Editing a minibinder against an IPExxxVDY family protein

The binder covers a surface of beta strands and neighboring loops, where aromatic side chains lie among charged and polar ones. The target is an IPExxxVDY family protein from Pasteurellaceae, possibly a single domain of it.

Target sequence: MKKFVGDINIFLNALGEKQGSNLILKAISIVATDFEVEYFECDNIQHTYFHFFKRGVDFVFSKNNDSEFLESIFFYVNKYNNEYYEYPFLEQLFLELDNKFTQNDLIVKFGKPEAYSDNWIRYSINNKYVHFEFNELKELSQITLFIK

Starting binder, 93 residues: MEELEERLEELEERIARLFRALRFLRYALFAVYAMQGPDADGSAHSDDDDGDSEEARALRALAAILAGIIAELNEEVEEAEEEYEEVAEEIAQ

Predicted starting complex, target first:
């Protein structure tokens, strides 16, 4: 299994951390200095979003009982979402990909995915996951980092 | 003129509601993808007819439904944004 190189490791290190941790602050500083906060509840689990609309990023925190932790980070690419701009630092996110993000490019570089479908592939690093999603033109449309 | 300004406010509120729904649906769709297992490859399912679980089929169906709803709401956003621009242009004249 090949290792990821780039800013991706800073964001992966922030997953699972409590809100306000230095690791999350470091990840936020790569994205922007301002964001909008939204709260929403699903199945008695409260979620907090940090929306970076002009940078194409969401941080999603989950709260169960007394702890709020960073569950996932969404990167929106190729401006396929009307609400968000595209993430502008994709080249720095994965240094060794040289902006080659087809499903085949990823498999050549990183090897067999942990799971996949017609429109997404997913890699596992310990209990953390990197999910790549593709549009109808087979172009990368979204990257999601998450912890199970 | 007052009617046009009321329509702009209505469209702004509708667009805001659509974006909130899209945020929820996008997270829900991703959660469904995250629940899918290692053998979610569409081409591989034809070889595993006896082993394809009811849960795996339900997750694929749910993902397709959510993706369809997201596409419909995105179209509604585009239509509402177009009408907003038309009404705003009328007011400016």
């Amino acid at each position: 299994m090949k290792k990821f190189v780039g800013d991706i490791n800073i964001f992966l290190n922030a997953l699972g951390e409590k809100q306000g941790s230095n690791l999350i602050l470091k990840a936020i500083s790569i994205v922007a200095t301002d964001f909008e906060v939204e709260y929403f509840e699903c199945d008695n689990i409260q979620h907090t979003y940090f929306h970076f609309f002009k940078r194409g990023v969401d941080f999603v925190f989950s709260k169960n009982n007394d702890s709020e932790f960073l569950e996932s980070i969404f990167f929106y690419v190729n401006k396929y979402n009307n609400e968000y701009y595209e993430y502008p630092f994709l080249e720095q996110l994965f240094l060794e990909l040289d902006n080659k993000f087809t499903q085949n490019d990823l498999i050549v570089k990183f090897g067999k995915p942990e799971a996949y479908s017609d429109n997404w592939i997913r890699y596992s690093i310990n209990n953390k996951y990197v999910h790549f999603e593709f549009n109808e033109l087979k172009e990368l449309s979204q990257i999601t980092l998450f912890i199970k | 003129m007052e009617e046009l300004e009321e329509r702009l406010e209505e469209l702004e509120e509708r667009i805001a509601r659509l974006f909130r729904a899209l945020r929820f649906l996008r997270y829900a769709l991703f959660a469904v993808y995250a629940m899918q297992g290692p053998d979610a490859d569409g081409s591989a399912h034809s070889d595993d007819d006896d082993g394809d679980s009811e849960e795996a089929r339900a997750l694929r169906a749910l993902a397709a439904i959510l993706a369809g709803i997201i596409a419909e709401l995105n179209e509604e956003v585009e239509e509402a944004e177009e009408e907003y621009e038309e009404v705003a242009e009328e007011i400016a004249q």

All structures and outcomes here are computed, not measured. Each variant is compared with the parent, the best design up to that point, and every edit is in the binder.

Is F19W+F24Y predicted to strengthen or weaken binding? Both sit in helix 1, F19 against the target's N82 and E83, and F24 against its F40 and C42.

Result: It is predicted to weaken it. W19 keeps only the target's E83 and Y24 only its F40. The larger side chains may fit less snugly, though either could be responsible.

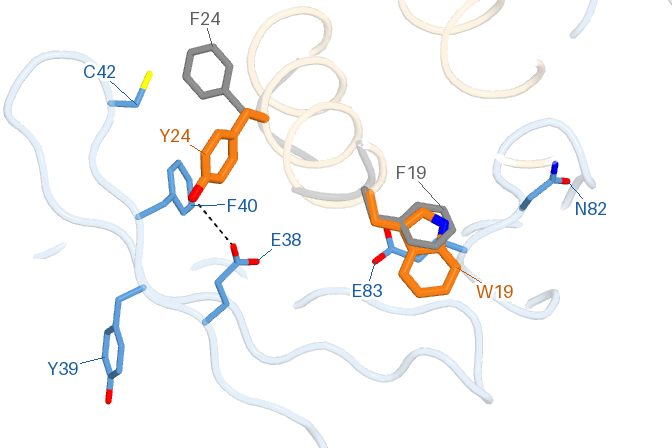
F19W+F24Y near the target's F40, C42, N82 and E83, with old side chains gray, new ones orange and target residues blue. Here and below, any dashes link polar atoms that lie close in one sampled model; the text counts only contacts that most of the models share.

Is it true that Y33N+D41F is predicted to bind more poorly than the parent? Y33, in helix 1, lies against the target's W120, H131 and E133 and hydrogen-bonds to N119. D41, in helix 2, hydrogen-bonds to the target's Y116.

Result: Yes, weaker binding is predicted. N33 hydrogen-bonds to the target's W120 but no longer reaches N119, H131 or E133, and F41 finds no stable partner. Asparagine is probably too small to replace the ring.

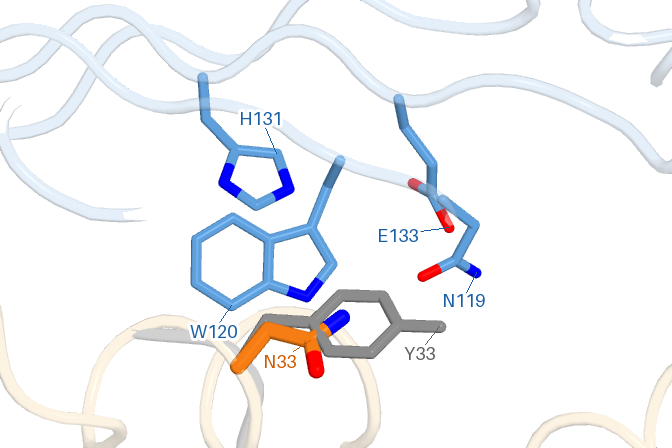
Y33N with the target's N119, W120, H131 and E133.

Is R23L+P38A expected to increase affinity? R23, in helix 1, forms salt bridges with the target's E38 and E83 and rests on H51. The binder's loop residue P38 only grazes target residues 114 to 116.

Result: No, a large decrease is expected. L23 retains just the target's H51, and the binder shifts position. Losing the positive charge between the glutamates is the likely cause, though removing proline may also loosen the loop.

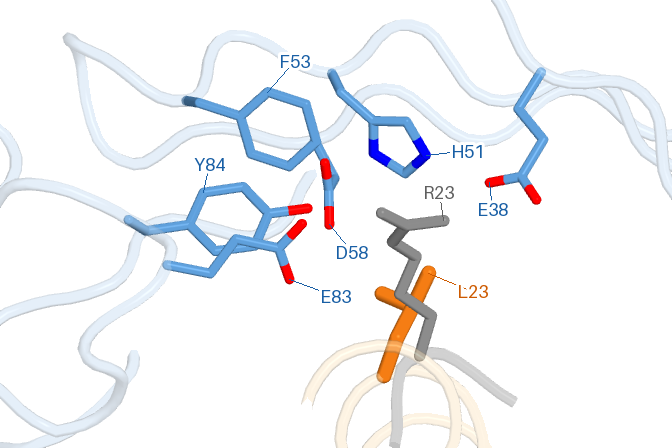
R23L with the target's E38, H51 and E83.

Were the binder to carry F19I+F30M, how would it fare? F19 meets the target's N82 and E83, while F30, further along helix 1, nestles among its F74, H131, T144 and F146.

Result: Likely far worse, with no reliable bound arrangement predicted. Both edits keep hydrophobic character but remove a ring, suggesting that flat shape matters at one or both sites.

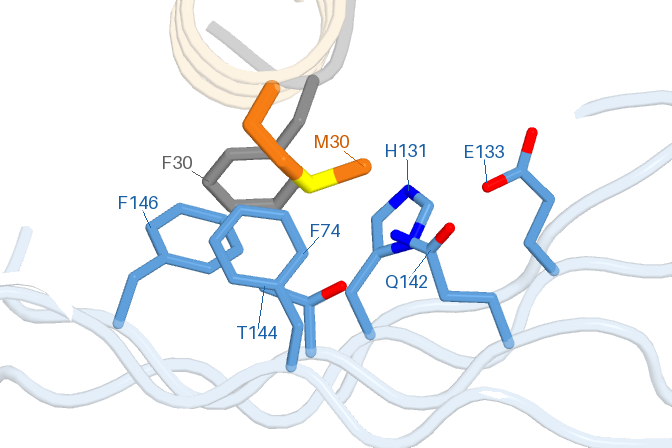
F30M with the target's F74, H131, T144 and F146.

Would F30R+E78R be worth keeping? F30 occupies that largely aromatic patch, and E78, in helix 3, just brushes the target's N82.

Result: No, predicted binding declines. R30 gains a salt bridge with the target's E71 and still touches F74, T144 and F146, but loses H131. R78 remains peripheral. The new charge pair apparently does not make up for the ring.

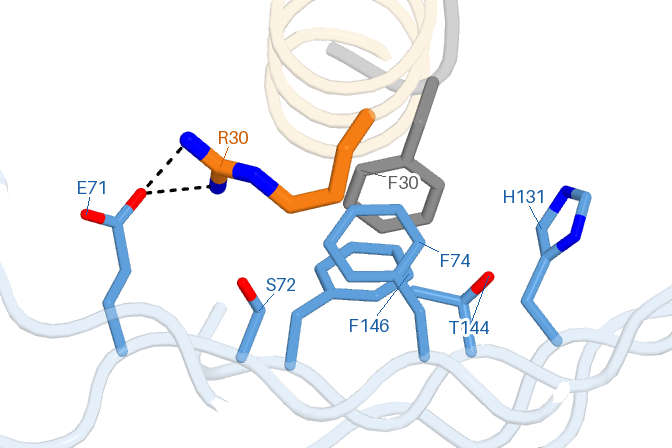
F30R with the target's E71, F74, H131 and F146.

Is R23L+R26F expected to harm binding? R23 pairs with the target's E38 and E83, and R26, a helical turn away, leans on and hydrogen-bonds to its Y76.

Result: Yes, severe harm is predicted, and the binder cannot be placed with confidence. Neither replacement offers a charge or a side-chain hydrogen bond, which this polar area probably needs.

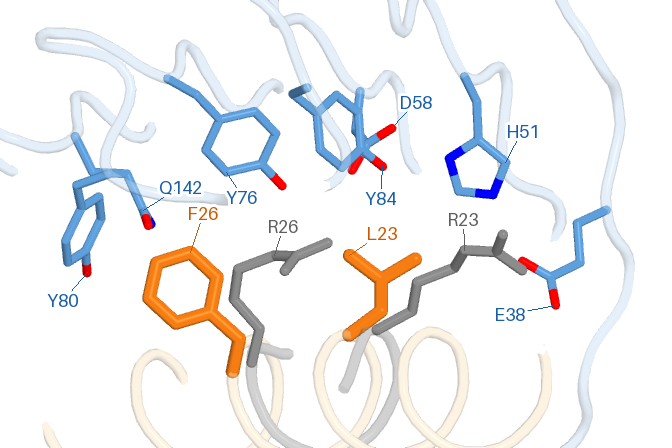
R23L+R26F laid onto the parent's pose, near the target's E38, H51 and Y76.

Does predicted binding rise or fall with R26M+F30W? R26 engages the target's Y76, and F30 sits against its F74, H131, T144 and F146.

Result: It falls a long way in the prediction, which gives no dependable complex. Methionine gives up arginine's polar tip and tryptophan may crowd its site, but the effects cannot be separated.

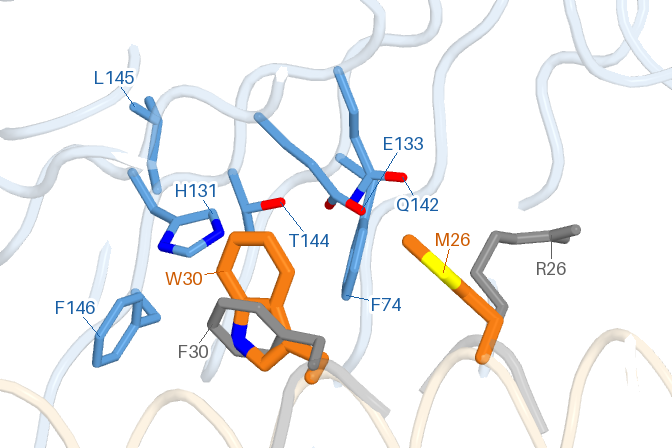
R26M+F30W laid onto the parent's pose, near the target's F74, H131 and F146.

Is A34E+D41S predicted to bind more poorly than the parent? A34, at the end of helix 1, touches the target's F146 and makes a backbone hydrogen bond to K148. D41 bonds to the target's Y116.

Result: No, it is predicted to bind more strongly and becomes the parent. E34 lies along the target's F146 and K148, and S41 moves to its S117. Contacts change further away too: R23 adds the target's Y84, and the binder's Y27 leaves the target's H47 and E71. Glutamate may suit the nearby lysine, although no salt bridge appears, and neither edit can be credited alone.

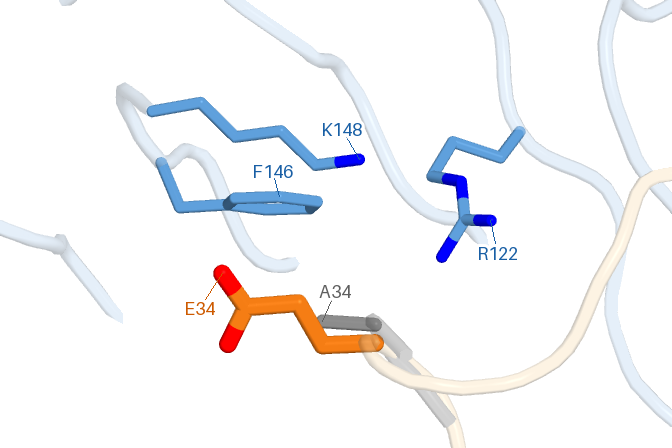
A34E with the target's R122, F146 and K148.

Is Y27L+I70S expected to raise affinity? In this parent, Y27 of helix 1 contacts the target's Y49 and F74 and hydrogen-bonds to D58. I70, in helix 3, has no lasting target contact.

Result: No, a steep drop is expected. L27 keeps the target's aromatic residues but loses D58, and the binder's R20 loses its salt bridge to the target's E38. The missing hydroxyl plausibly matters, though S70, still without a partner, could weaken the binder's own packing.

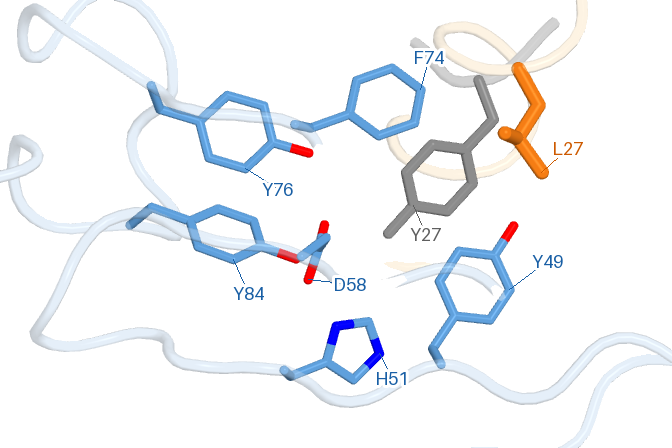
Y27L with the target's Y49, D58 and F74.

How would the binder fare with F24D+Y33K? F24 now rests on the target's E38, F40 and Y49, while Y33 spans its N119, W120, H131 and E133.

Result: It is predicted to do far worse than the parent, with no convincing placement. Both rings are gone, and aspartate would put a negative charge beside the target's E38.

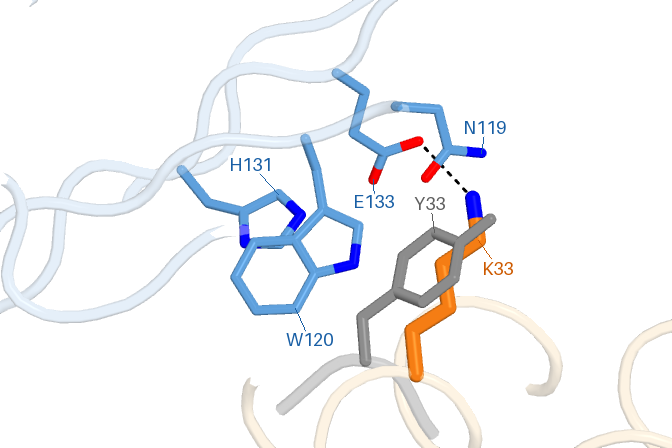
Y33K with the target's N119, W120, H131 and E133.

If R23K+E81V were adopted, would it be worth keeping? R23 bridges the target's E38 and E83 and lies against F53 and Y84. The binder's E81, in helix 3, hydrogen-bonds to the target's N82.

Result: No, predicted binding falls sharply and the bound position becomes uncertain. Lysine keeps the charge but may lack the broad, flat tip needed to engage both glutamates. Valine also cannot make E81's hydrogen bond, so the cause is unresolved.

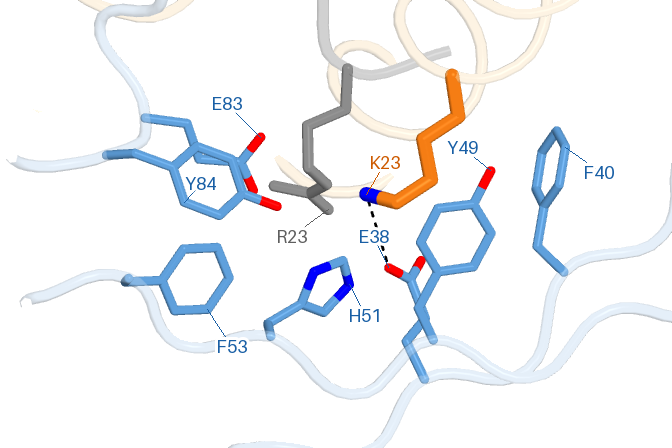
R23K with the target's E38, F53, E83 and Y84.

Is R26Q+D39N likely to be harmful? R26 now lies on the target's Y80, and D39, in the loop after helix 1, hydrogen-bonds to its Y116.

Result: Yes, it is predicted to be very harmful. Q26 still meets the target's Y80, but N39 lets go of Y116, and the binder's A40 leaves the target's S117. The loop's hold may depend on aspartate, a stronger hydrogen-bond acceptor, though arginine's lost charge could contribute.

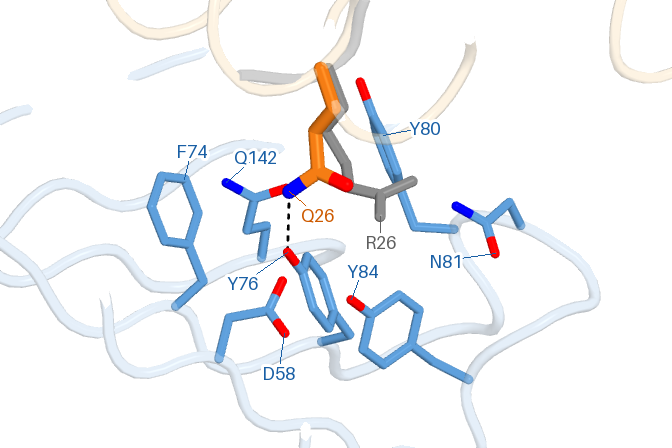
R26Q with the target's Y76, Y80 and Q142.

Does R23F+F24K leave predicted binding stronger or weaker? R23 pairs with the target's E38 and E83, and F24 covers its F40 and Y49.

Result: Far weaker binding is predicted, and no trustworthy pose emerges. Ring and positive charge trade places, probably leaving each facing unsuitable partners.

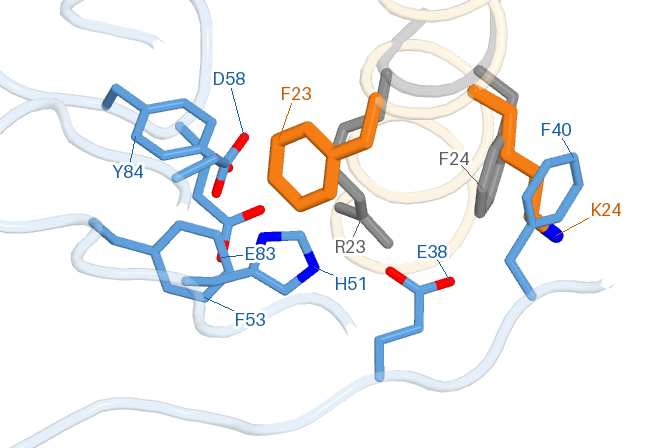
R23F+F24K with the target's E38, F40, F53 and E83.

Is it true that F19Y+L22I is expected to bind more poorly? F19 lies against the target's N81 and E83, and L22, also in helix 1, scarcely reaches N81.

Result: No, stronger binding is predicted, and this becomes the parent. Y19 keeps the same partners and I22 stays marginal. Elsewhere, R23 adds the target's H51, R26 hydrogen-bonds to its Q142, and the binder's N74 meets its Y80. Tyrosine may suit this polar loop, but the edited residues' own contacts do not explain the gain.

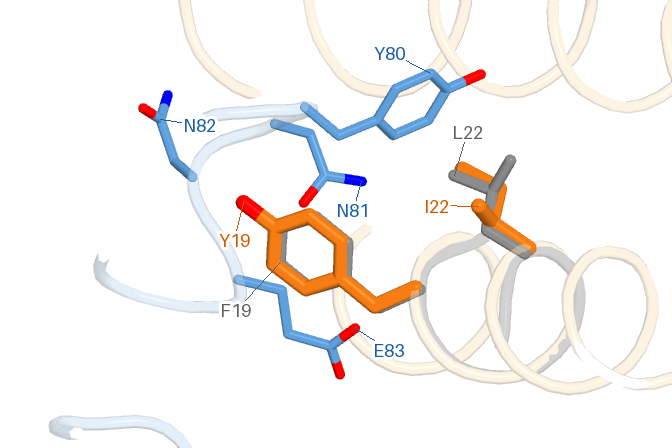
F19Y+L22I with the target's Y80, N81, N82 and E83.

Is F24L+Y33H expected to increase affinity? F24 touches the target's E38, F40 and Y49. Y33 lies against its W120, H131 and E133 and bonds to N119.

Result: No, a large decrease is expected. L24 keeps only the target's F40. H33 holds W120 and hydrogen-bonds to E133, but loses N119 and H131. Both smaller side chains probably cover too little surface.

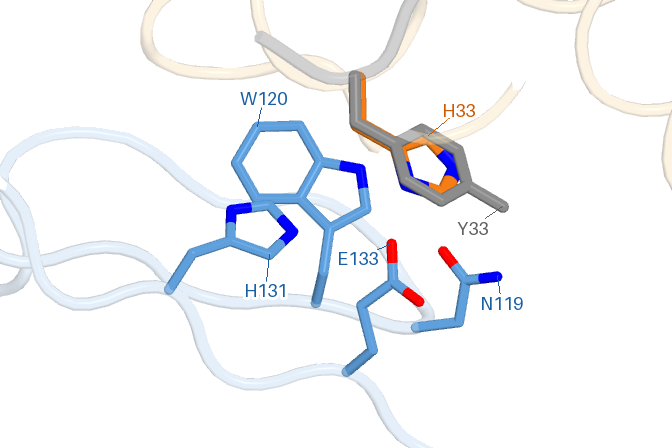
Y33H with the target's N119, W120, H131 and E133.

The best design overall carries F19Y+L22I+A34E+D41S. It is predicted to bind far better than the starting binder, with a confidently modelled interface.

Final sequence: MEELEERLEELEERIARLYRAIRFLRYALFAVYEMQGPDASGSAHSDDDDGDSEEARALRALAAILAGIIAELNEEVEEAEEEYEEVAEEIAQ

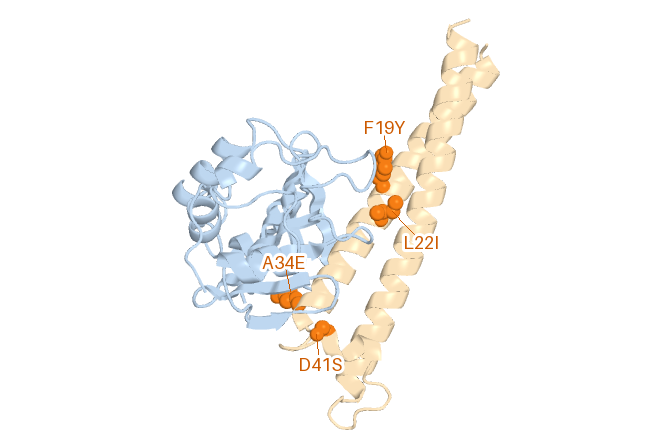
The final complex, with the target pale blue, the binder pale orange and side chains that differ from the start as orange spheres.

What does this target want from a binder? Edits came in pairs, so individual preferences are inferences, but the predictions favor a helix offering aromatic rings and well-placed arginines. F24 covers the target's F40 and Y49, Y27 reaches its D58, F30 fills the patch around its F74 and F146, and Y33 spans its N119, W120 and H131. R23 pairs with the target's E38 and E83, supported by R20, while R26 engages its Y80 and Q142.

At the edges, the predictions favor keeping the binder's D39 and E81 for hydrogen bonds to the target's Y116 and N82, and adopting Y19 with I22 and E34 with S41. They argue against replacing R23 or R26, neutralizing D39, and shrinking, enlarging or charging the central rings, even with substitutions that look conservative.